Researcher: The target is a flavodoxin family protein with this sequence: MVRVLIVYHSKTGNTEKMAKAIAEGVNLSGAEAILKRVEDASIDDLDDIDGLILGSPTYFGTMSAEMKRFIDQSVKKRKKLENKIGAAFSSSNFVNGGNETTIISLIQALLVHGMVVAGDPLETGGHFGVVSIKDPDEKTLERCRKFGKRIGELATRLTSNQ

The starting binder is a nanobody: QVQLQESGGGVVGPGGSLRLACAFSGRDMDDYVVAWFRQTPGEERDFVAAISAGTGYTSYGDFVEGRFTITRDNAKNTVNLQMNFLKPEDTADYYCAALPVVSTSGKTLYWGQGTQVTVSS

The predicted pose of the binder on its target:
């Protein structure tokens, strides 16, 4: 069974709602979603996964301190993620509030792990990953499901070609 | 704790139909995505279809091409796969699986025992 780990930070619940919908989408692809709050994640969770999705609210144009700490600790697992699918998502309180800069900061960490990074599907308007401004509405949650489904499908294709 | 039991497999001619059922016991299925996989001897399991039992969203593998329909019955705690226009290449063992919407260990995946589908020419 292809396994996709989703690690997220959420303070107000907005990013958590996104993460749950993304996990639902991964499962709808036929891959297994493993959903963890960053506070509950350990770097050992990076063992035996086929994809990694990172999610953070925006704090001053970048990821939360909690997510950055997890990423810094993940150096011990360098090469475990090489050539596996990586993806990112974020939330913010405002339009132009740093969703894109936050996603790109997460993408940079995934690239340093040697991952193949994918954005959200073209069908949902697709760029760097799914974003929400404040509480995600049902349209945003649908985009999250389709994003997770795409990542699960890509993880399956890459695993099948090995 | 969660137990899955498939039924409805059998032998059918090309172009025929079968209805598979996956019965849940041990827990409410609302917390799971329920998926069908199929396997031929010596091959890995292929994804067929999935339904989120709580939200009703569905997904299908590309080879399904509109021929199969996955549905849920939350009152009976079952998920069904209606298979129409069956082809010889659909011959396989069909398994249902329960994928939790939230998992912290990666061990909470549950499999049924499988039901054989044979499409004979």
């Amino acid at each position: 069974m292809v396994r996709v780990l989703i690690v997220y930070h959420s303070k107000t619940g907005n990013t958590e709602k996104m993460a749950k919908a993304i996990a639902e989408g991964v499962n709808l692809s036929g891959a297994e979603a493993i959903l963890k709050r960053v506070e509950d994640a350990s770097i050992d969770d990076l063992d035996d996964i086929d994809g990694l999705i990172l999610g953070s609210p925006t704090y001053f144009g970048t990821m939360s301190a909690e997510m950055k700490r997890f990423i810094d600790q993940s150096v011990k697992k360098r090469k475990k993620l090489e050539n596996k699918i990586g993806a990112a998502f974020s939330s913010s309180n405002f339009v132009n509030g740093g969703n894109e800069t936050t996603i790109i900061s997460l993408i940079q960490a995934l690239l340093v792990h040697g991952m193949v990074v994918a954005g959200d599907p073209l069908e949902t308007g697709g760029h760097f990953g799914v974003v929400s401004i404040k509480d995600p509405d049902e349209k945003t949650l649908e985009r999250c499901r389709k994003f997770g489904k795409r990542i699960g499908e890509l993880a399956t294709r890459l695993t099948s070609n090995q | 704790q969660v137990q899955l039991q498939e039924s409805g497999g059998g032998v059918v001619g090309p172009g025929g139909s079968l209805r598979l059922a996956c019965a849940f016991s041990g827990r409410d299925m609302d917390d799971y995505v329920v998926a069908w996989f199929r396997q031929t001897p010596g091959e890995e399991r292929d994804f067929v279809a999935a339904i989120s039992a709580g939200t009703g969203y569905t997904s299908y593998g590309d080879f399904v091409e509109g021929r199969f329909t996955i549905t849920r019955d939350n009152a009976k705690n079952t998920v069904n796969l209606q298979m129409n226009f069956l082809k010889p290449e659909d011959t396989a063992d069909y398994y249902c699986a329960a994928l939790p919407v939230v998992s912290t260990s990666g061990k909470t995946l549950y499999w049924g025992q499988g039901t054989q589908v044979t499409v004979s020419s």

Where does it sit?

Modeller: It lies across the target helix bearing Glu24, Asn27 and Leu28, and reaches Gly30 in the next loop, Glu32 and Leu35 on a strand, Met1 at the chain's start and Arg145 on another helix. Numbering runs sequentially along each chain, not by an antibody scheme. All structures and binding outcomes here are a model's predictions about the interface, not measurements.

Researcher: The first trial changes the binder's alanine 50 to leucine, in CDR2. How does it fare?

Modeller: It is strongly disfavored by the calculation. Ala50 rests against the target's Leu28, and with leucine the model cannot place the binder reliably. A methyl group may be all that fits there.

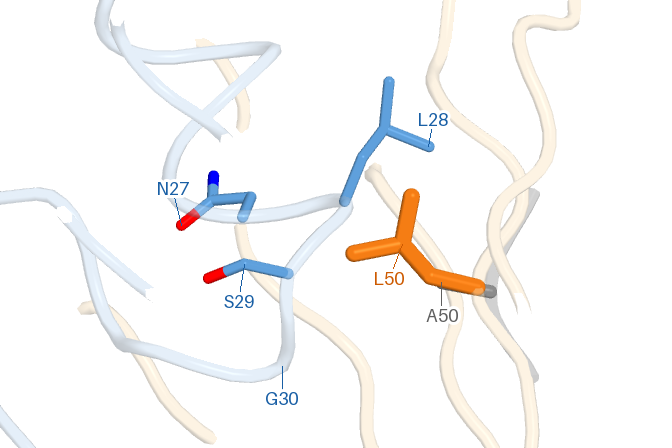
Alanine 50 to leucine, overlaid on the parent's pose near Asn27 and Leu28, with the old side chain gray, the new one orange and target residues blue. Only one of the repeated predictions is pictured each time, with dashes for its possible hydrogen bonds; some don't hold up in repeat predictions, and the text doesn't count them.

Researcher: What about serine 59 to tryptophan, also in CDR2?

Modeller: That comes out far behind in the prediction. Ser59 hydrogen-bonds to the backbone of the target's Leu28 and touches Leu28 and Lys149. The variant has no dependable docking, plausibly because a bulky ring cannot stand in for a small hydroxyl so near the target's main chain.

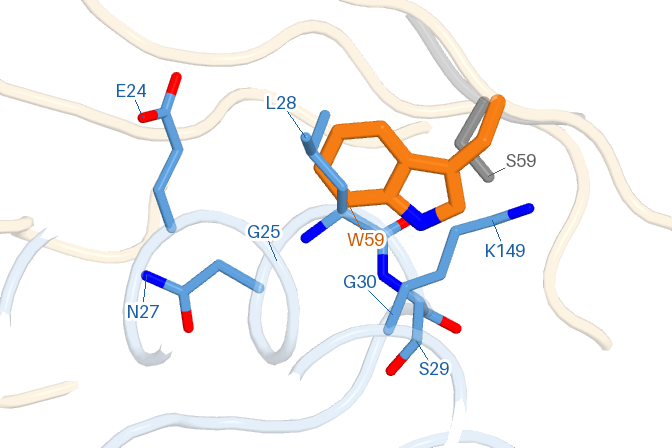
Serine 59 to tryptophan, overlaid on the parent's pose near target Leu28 and Lys149.

Researcher: And tyrosine 57 to serine, in the same loop?

Modeller: The prediction is about level. Tyr57 hydrogen-bonds to the target's Glu138 and Arg145 and lies against Arg145, whereas serine only grazes Leu28 and Arg145. The binder's Val33 gains contact with target Glu24. The tyrosine's bonds seem dispensable, but the parent sequence stays as it is.

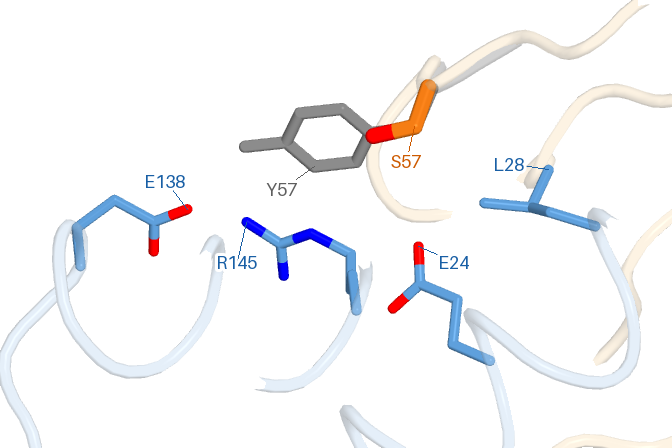
Tyrosine 57 to serine, with target Glu138 and Arg145.

Researcher: What does alanine 50 to methionine do?

Modeller: The calculation disfavors it heavily. Alanine's fit against the target's Leu28 again gives way to an uncertain placement. Methionine is flexible and unbranched, which suggests that the trouble is volume more than shape.

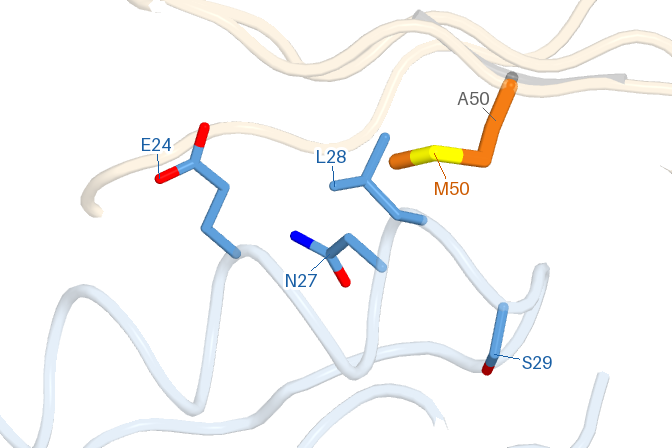
Alanine 50 to methionine, overlaid on the parent's pose near target Asn27 and Leu28.

Researcher: How about valine 33 to leucine, in CDR1?

Modeller: It comes out behind. Both side chains touch the target's Asn27 and Leu28. The binder's Thr108 gains a hydrogen bond to target Glu32, but its Pro100 loses a backbone bond to Asn27. The longer side chain may nudge CDR3 away from the helix.

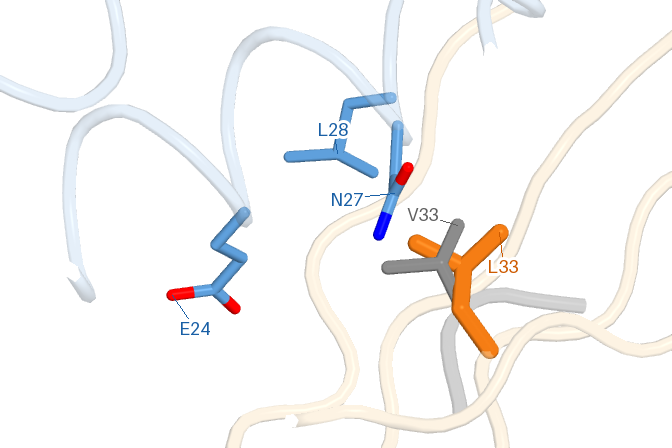
Valine 33 to leucine, with target Asn27 and Leu28.

Researcher: What happens with leucine 109 to tryptophan, in CDR3?

Modeller: This substitution is disfavored. Leu109 sits against the target's Met1 and Glu32. Tryptophan keeps Met1 but trades Glu32 for Gly30, while the binder's Thr108 adds a backbone hydrogen bond to Glu32. A broad, flat ring perhaps suits this spot less well than leucine.

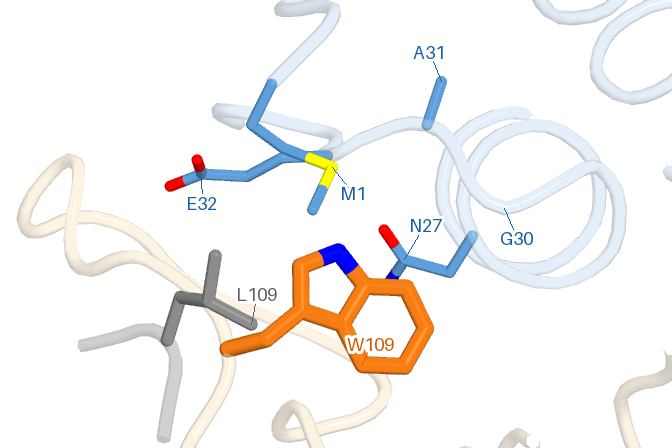
Leucine 109 to tryptophan, with target Met1, Gly30 and Glu32.

Researcher: And valine 101 to isoleucine, also in CDR3?

Modeller: It comes out ahead in the prediction and joins the parent sequence. Valine only brushes the target's Lys20, Ala23 and Asn27, while isoleucine, one carbon larger, settles against Glu24. Even a charged glutamate offers a nonpolar stem to lean on. The binder's Thr108 also gains a hydrogen bond to target Glu32, although that bond appeared with the disfavored Leu33 too, so the new packing seems the likelier explanation.

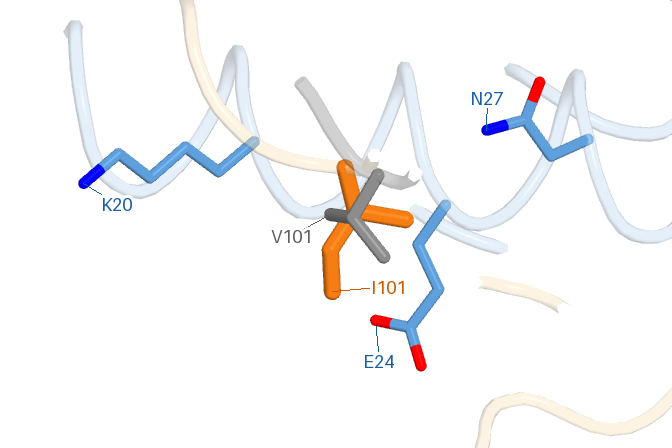
Valine 101 to isoleucine, with target Lys20, Glu24 and Asn27.

Researcher: How does threonine 55 to serine, in CDR2, compare with that parent?

Modeller: The calculation hardly separates them, so threonine stays. Either hydroxyl hydrogen-bonds to the target's Glu24, and threonine's methyl appears to add little. The binder's Val33 gains contact with Glu24, to no evident benefit.

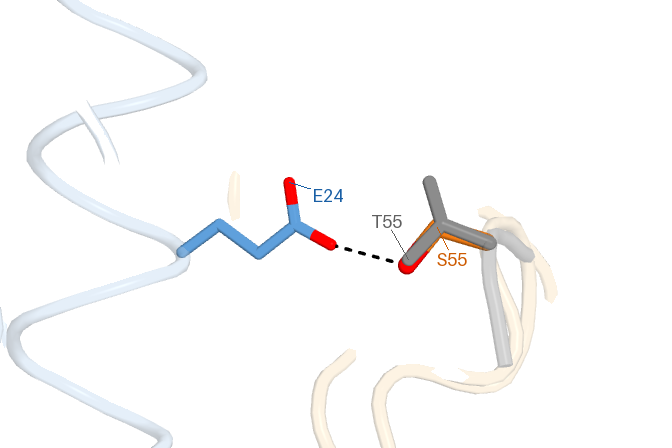
Threonine 55 to serine, with target Glu24.

Researcher: What about serine 103 to proline, in CDR3?

Modeller: The calculation favors it, and the parent sequence now carries both Ile101 and Pro103. Serine hydrogen-bonds to the backbone of the target's Leu35. Proline gives up that bond and lays its ring against Leu35 and Arg37, while the binder's Val33 picks up Glu24. Proline also restricts the backbone, so it may hold the loop in a shape that suits this strand.

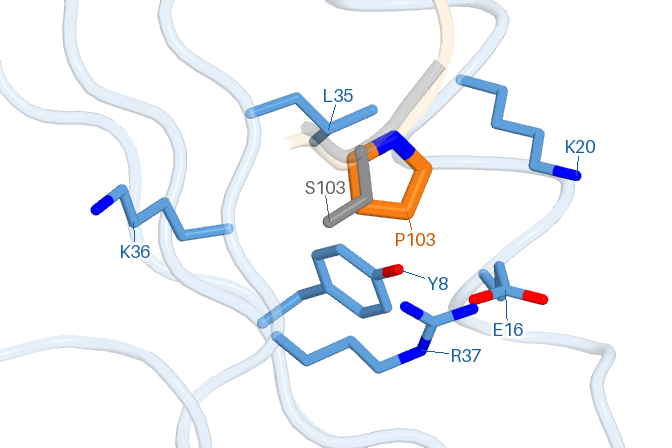
Serine 103 to proline, with target Leu35 and Arg37.

Researcher: And serine 52 to threonine, in CDR2?

Modeller: That comes out behind. Ser52 both touches and hydrogen-bonds to the target's Glu24. Threonine touches Glu24 and Leu28 but loses the bond. The binder's Val33 also parts from Leu28, and its Thr108 no longer rests against Glu32. The added methyl may crowd the site and turn the hydroxyl away.

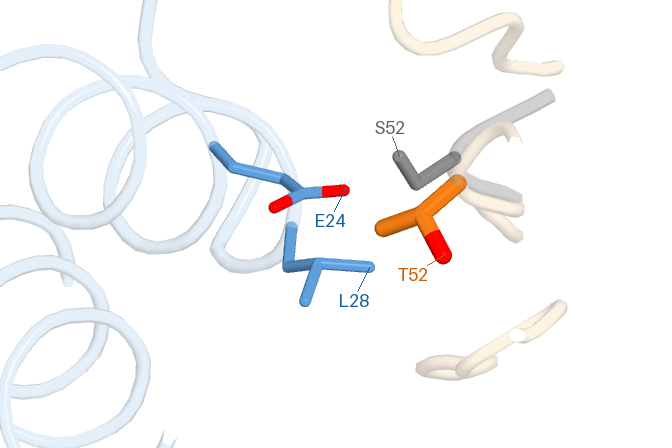
Serine 52 to threonine, with target Glu24 and Leu28.

Researcher: What does leucine 99 to tyrosine do in CDR3?

Modeller: It is disfavored by a wide margin. Leu99 lies against the target's Asn27 and Glu32, and its backbone hydrogen-bonds to Asn27. Tyrosine still touches Asn27 and bonds to the Gly30 backbone, but loses the other interactions. In CDR2, Ser52 swaps its contact with Glu24 for Leu28, and both Ser52 and Thr55 lose their bonds to Glu24. The larger ring seems to shift the binder, at a cost well beyond its own position.

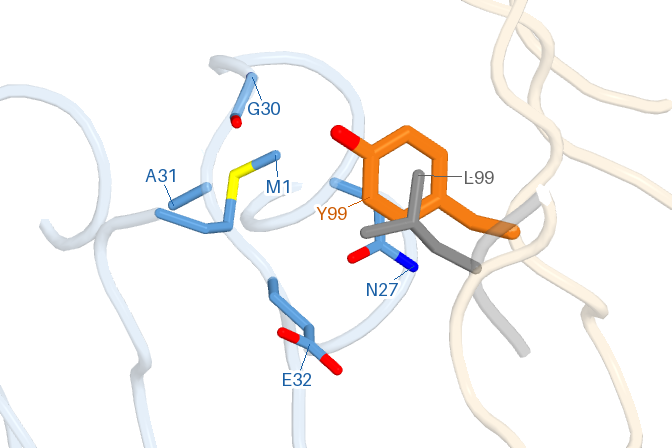
Leucine 99 to tyrosine, with target Asn27, Gly30 and Glu32.

Researcher: How about isoleucine 101 to leucine?

Modeller: The prediction puts it behind. Leucine still touches the target's Glu24, but other binder residues lose ground: Val33 leaves Glu24, Leu99 loses its backbone bond to Asn27, and Pro103 leaves Arg37. Since the two are isomers, shape probably matters. Isoleucine may combine valine's branching near the backbone with enough reach to meet the helix.

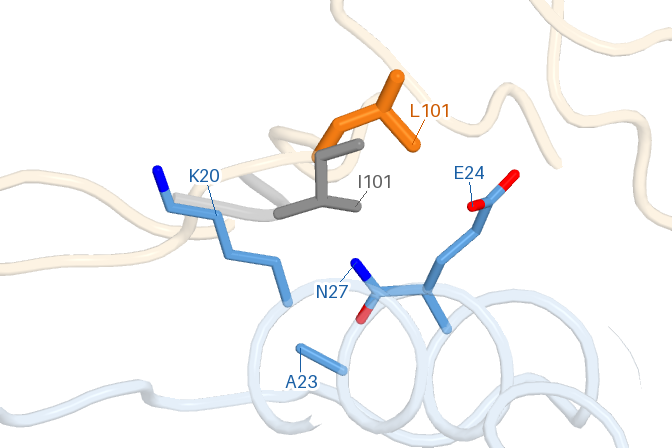
Isoleucine 101 to leucine, with target Glu24 and Asn27.

Researcher: And tyrosine 57 to phenylalanine?

Modeller: It comes out about even, and tyrosine is retained. The ring still lies against the target's Arg145, but without the hydroxyl the hydrogen bond to it is gone. Together with the serine trial, this suggests that neither hydroxyl nor ring is essential.

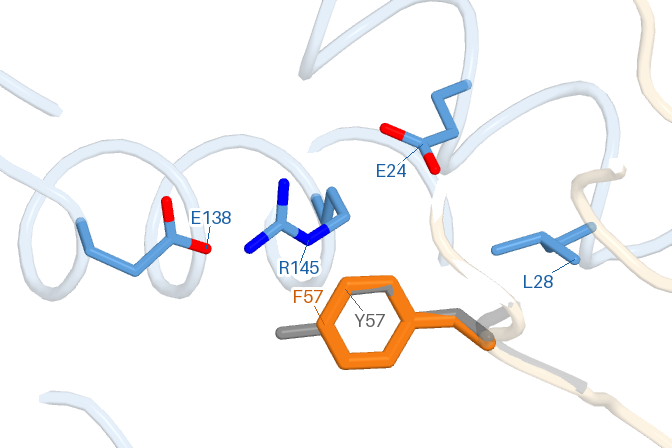
Tyrosine 57 to phenylalanine, with target Glu138 and Arg145.

Researcher: What happens with serine 52 to arginine?

Modeller: It falls far behind in the prediction. Arginine keeps contact with the target's Glu24 and replaces serine's hydrogen bond with a salt bridge, yet the binder's Thr108 no longer lies against Glu32 or Ile34. As with threonine, extra bulk here may disturb the fit elsewhere, and pairing the charges does not make up for it.

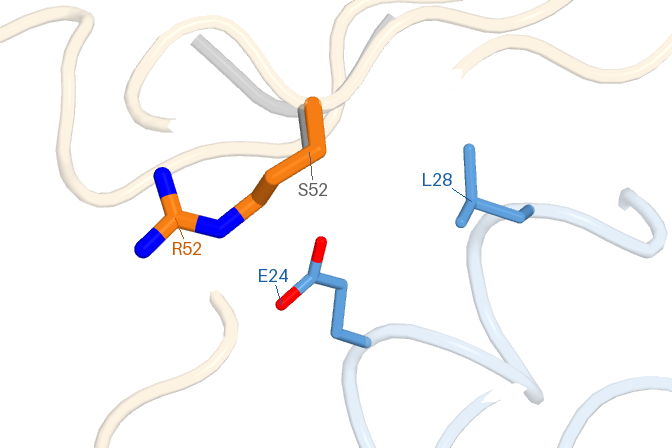
Serine 52 to arginine, with target Glu24 and Leu28.

Researcher: How does threonine 58 to asparagine fare, in CDR2?

Modeller: The calculation is essentially indifferent, and the substitution is not kept. Both residues only skim the target's Leu28, so there is probably little to gain or lose.

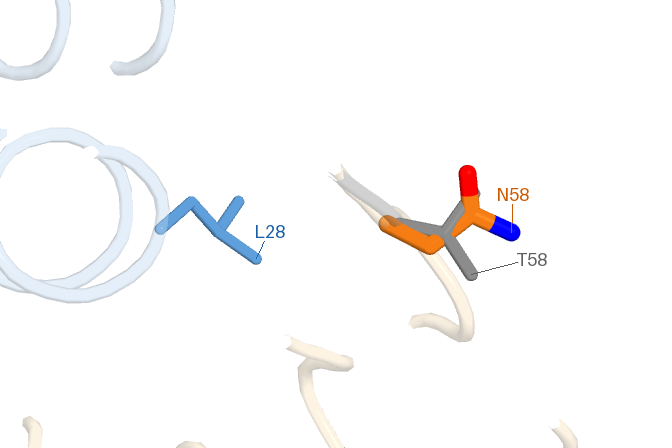
Threonine 58 to asparagine, with target Leu28.

Researcher: And serine 59 to arginine?

Modeller: That is strongly disfavored. Serine nestles against the target's Leu28 and bonds to its backbone, whereas arginine leaves the binder's placement in doubt. Nearby target Lys149 might repel its charge, but neutral tryptophan also fares badly, so bulk and the missing hydroxyl are the simpler inference.

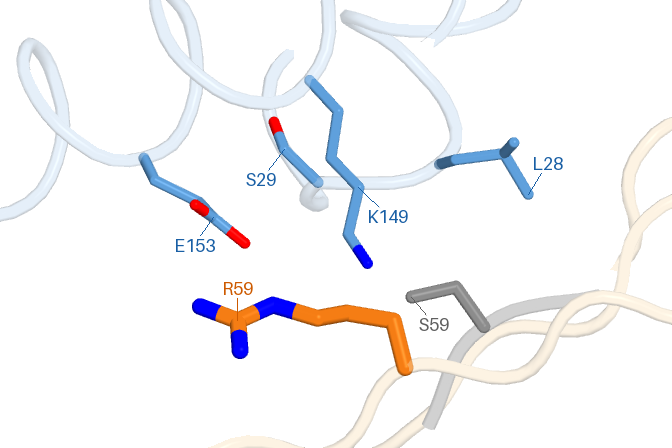
Serine 59 to arginine, with target Leu28, Lys149 and Glu153.

Researcher: What about alanine 50 to tyrosine?

Modeller: It comes out far behind, with no trustworthy arrangement of the complex. Like leucine and methionine, tyrosine probably needs more room than exists where alanine meets the target's Leu28.

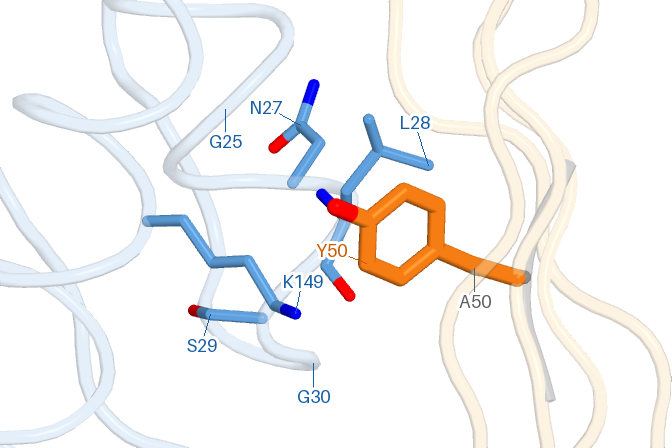
Alanine 50 to tyrosine, overlaid on the parent's pose near target Leu28 and Ser29.

Researcher: And leucine 109 to phenylalanine?

Modeller: The calculation disfavors it. Leucine touches the target's Met1 and Glu32, but phenylalanine keeps only Glu32, and the binder's Leu99 picks up Met1. Each aromatic tried here drops one of leucine's partners, suggesting that the branched aliphatic shape spans them better.

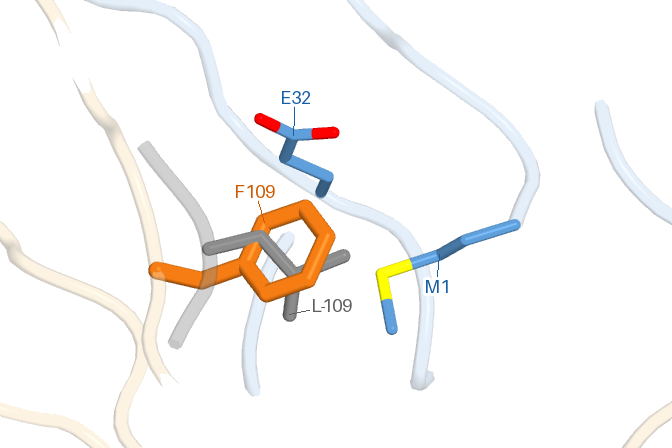
Leucine 109 to phenylalanine, with target Met1 and Glu32.

Researcher: Which design is best overall?

Modeller: The one combining valine 101 to isoleucine with serine 103 to proline. It comes out far ahead of the start in the prediction, and its interface is modelled with confidence.

Its sequence is: QVQLQESGGGVVGPGGSLRLACAFSGRDMDDYVVAWFRQTPGEERDFVAAISAGTGYTSYGDFVEGRFTITRDNAKNTVNLQMNFLKPEDTADYYCAALPIVPTSGKTLYWGQGTQVTVSS

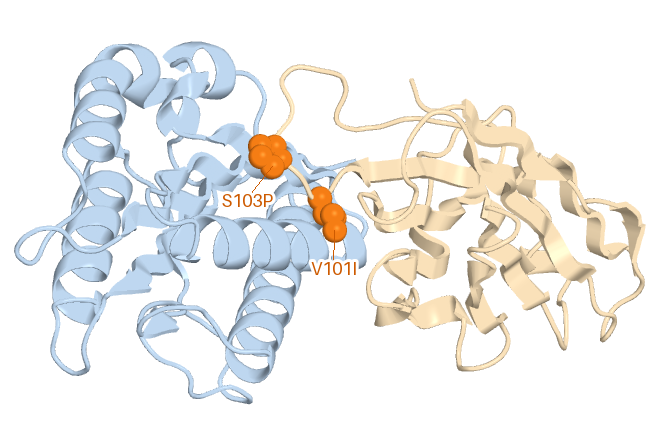
The whole final complex, with the target pale blue, the binder pale orange and the changed side chains as orange spheres.

Researcher: So what does this target want from a binder?

Modeller: The predictions favor a close fit around the target's Glu24, Asn27 and Leu28. On the binder, that means small residues facing the helix: alanine at 50, valine at 33, serine at 59 to bond with the Leu28 backbone, and serine at 52 with threonine or serine at 55 to bond with Glu24.

In CDR3 they favor nonpolar side chains of moderate size and particular shape: leucine at 99 by Asn27 and Glu32, isoleucine at 101 on Glu24, proline at 103 on Leu35 and Arg37, and leucine at 109 across Met1 and Glu32. The binder's Pro100, Thr104 and Thr108 add hydrogen bonds, and its framework Phe37, Phe47 and Trp111 cover the patch around target Met1 and Gly30, though none of these is tested by substitution. Binder positions 57 and 58 tolerate the changes tried.

The calculation argues against added bulk at 33, 50, 52 and 59, even when it brings a salt bridge, against aromatic rings at 99 and 109, and against leucine at 101.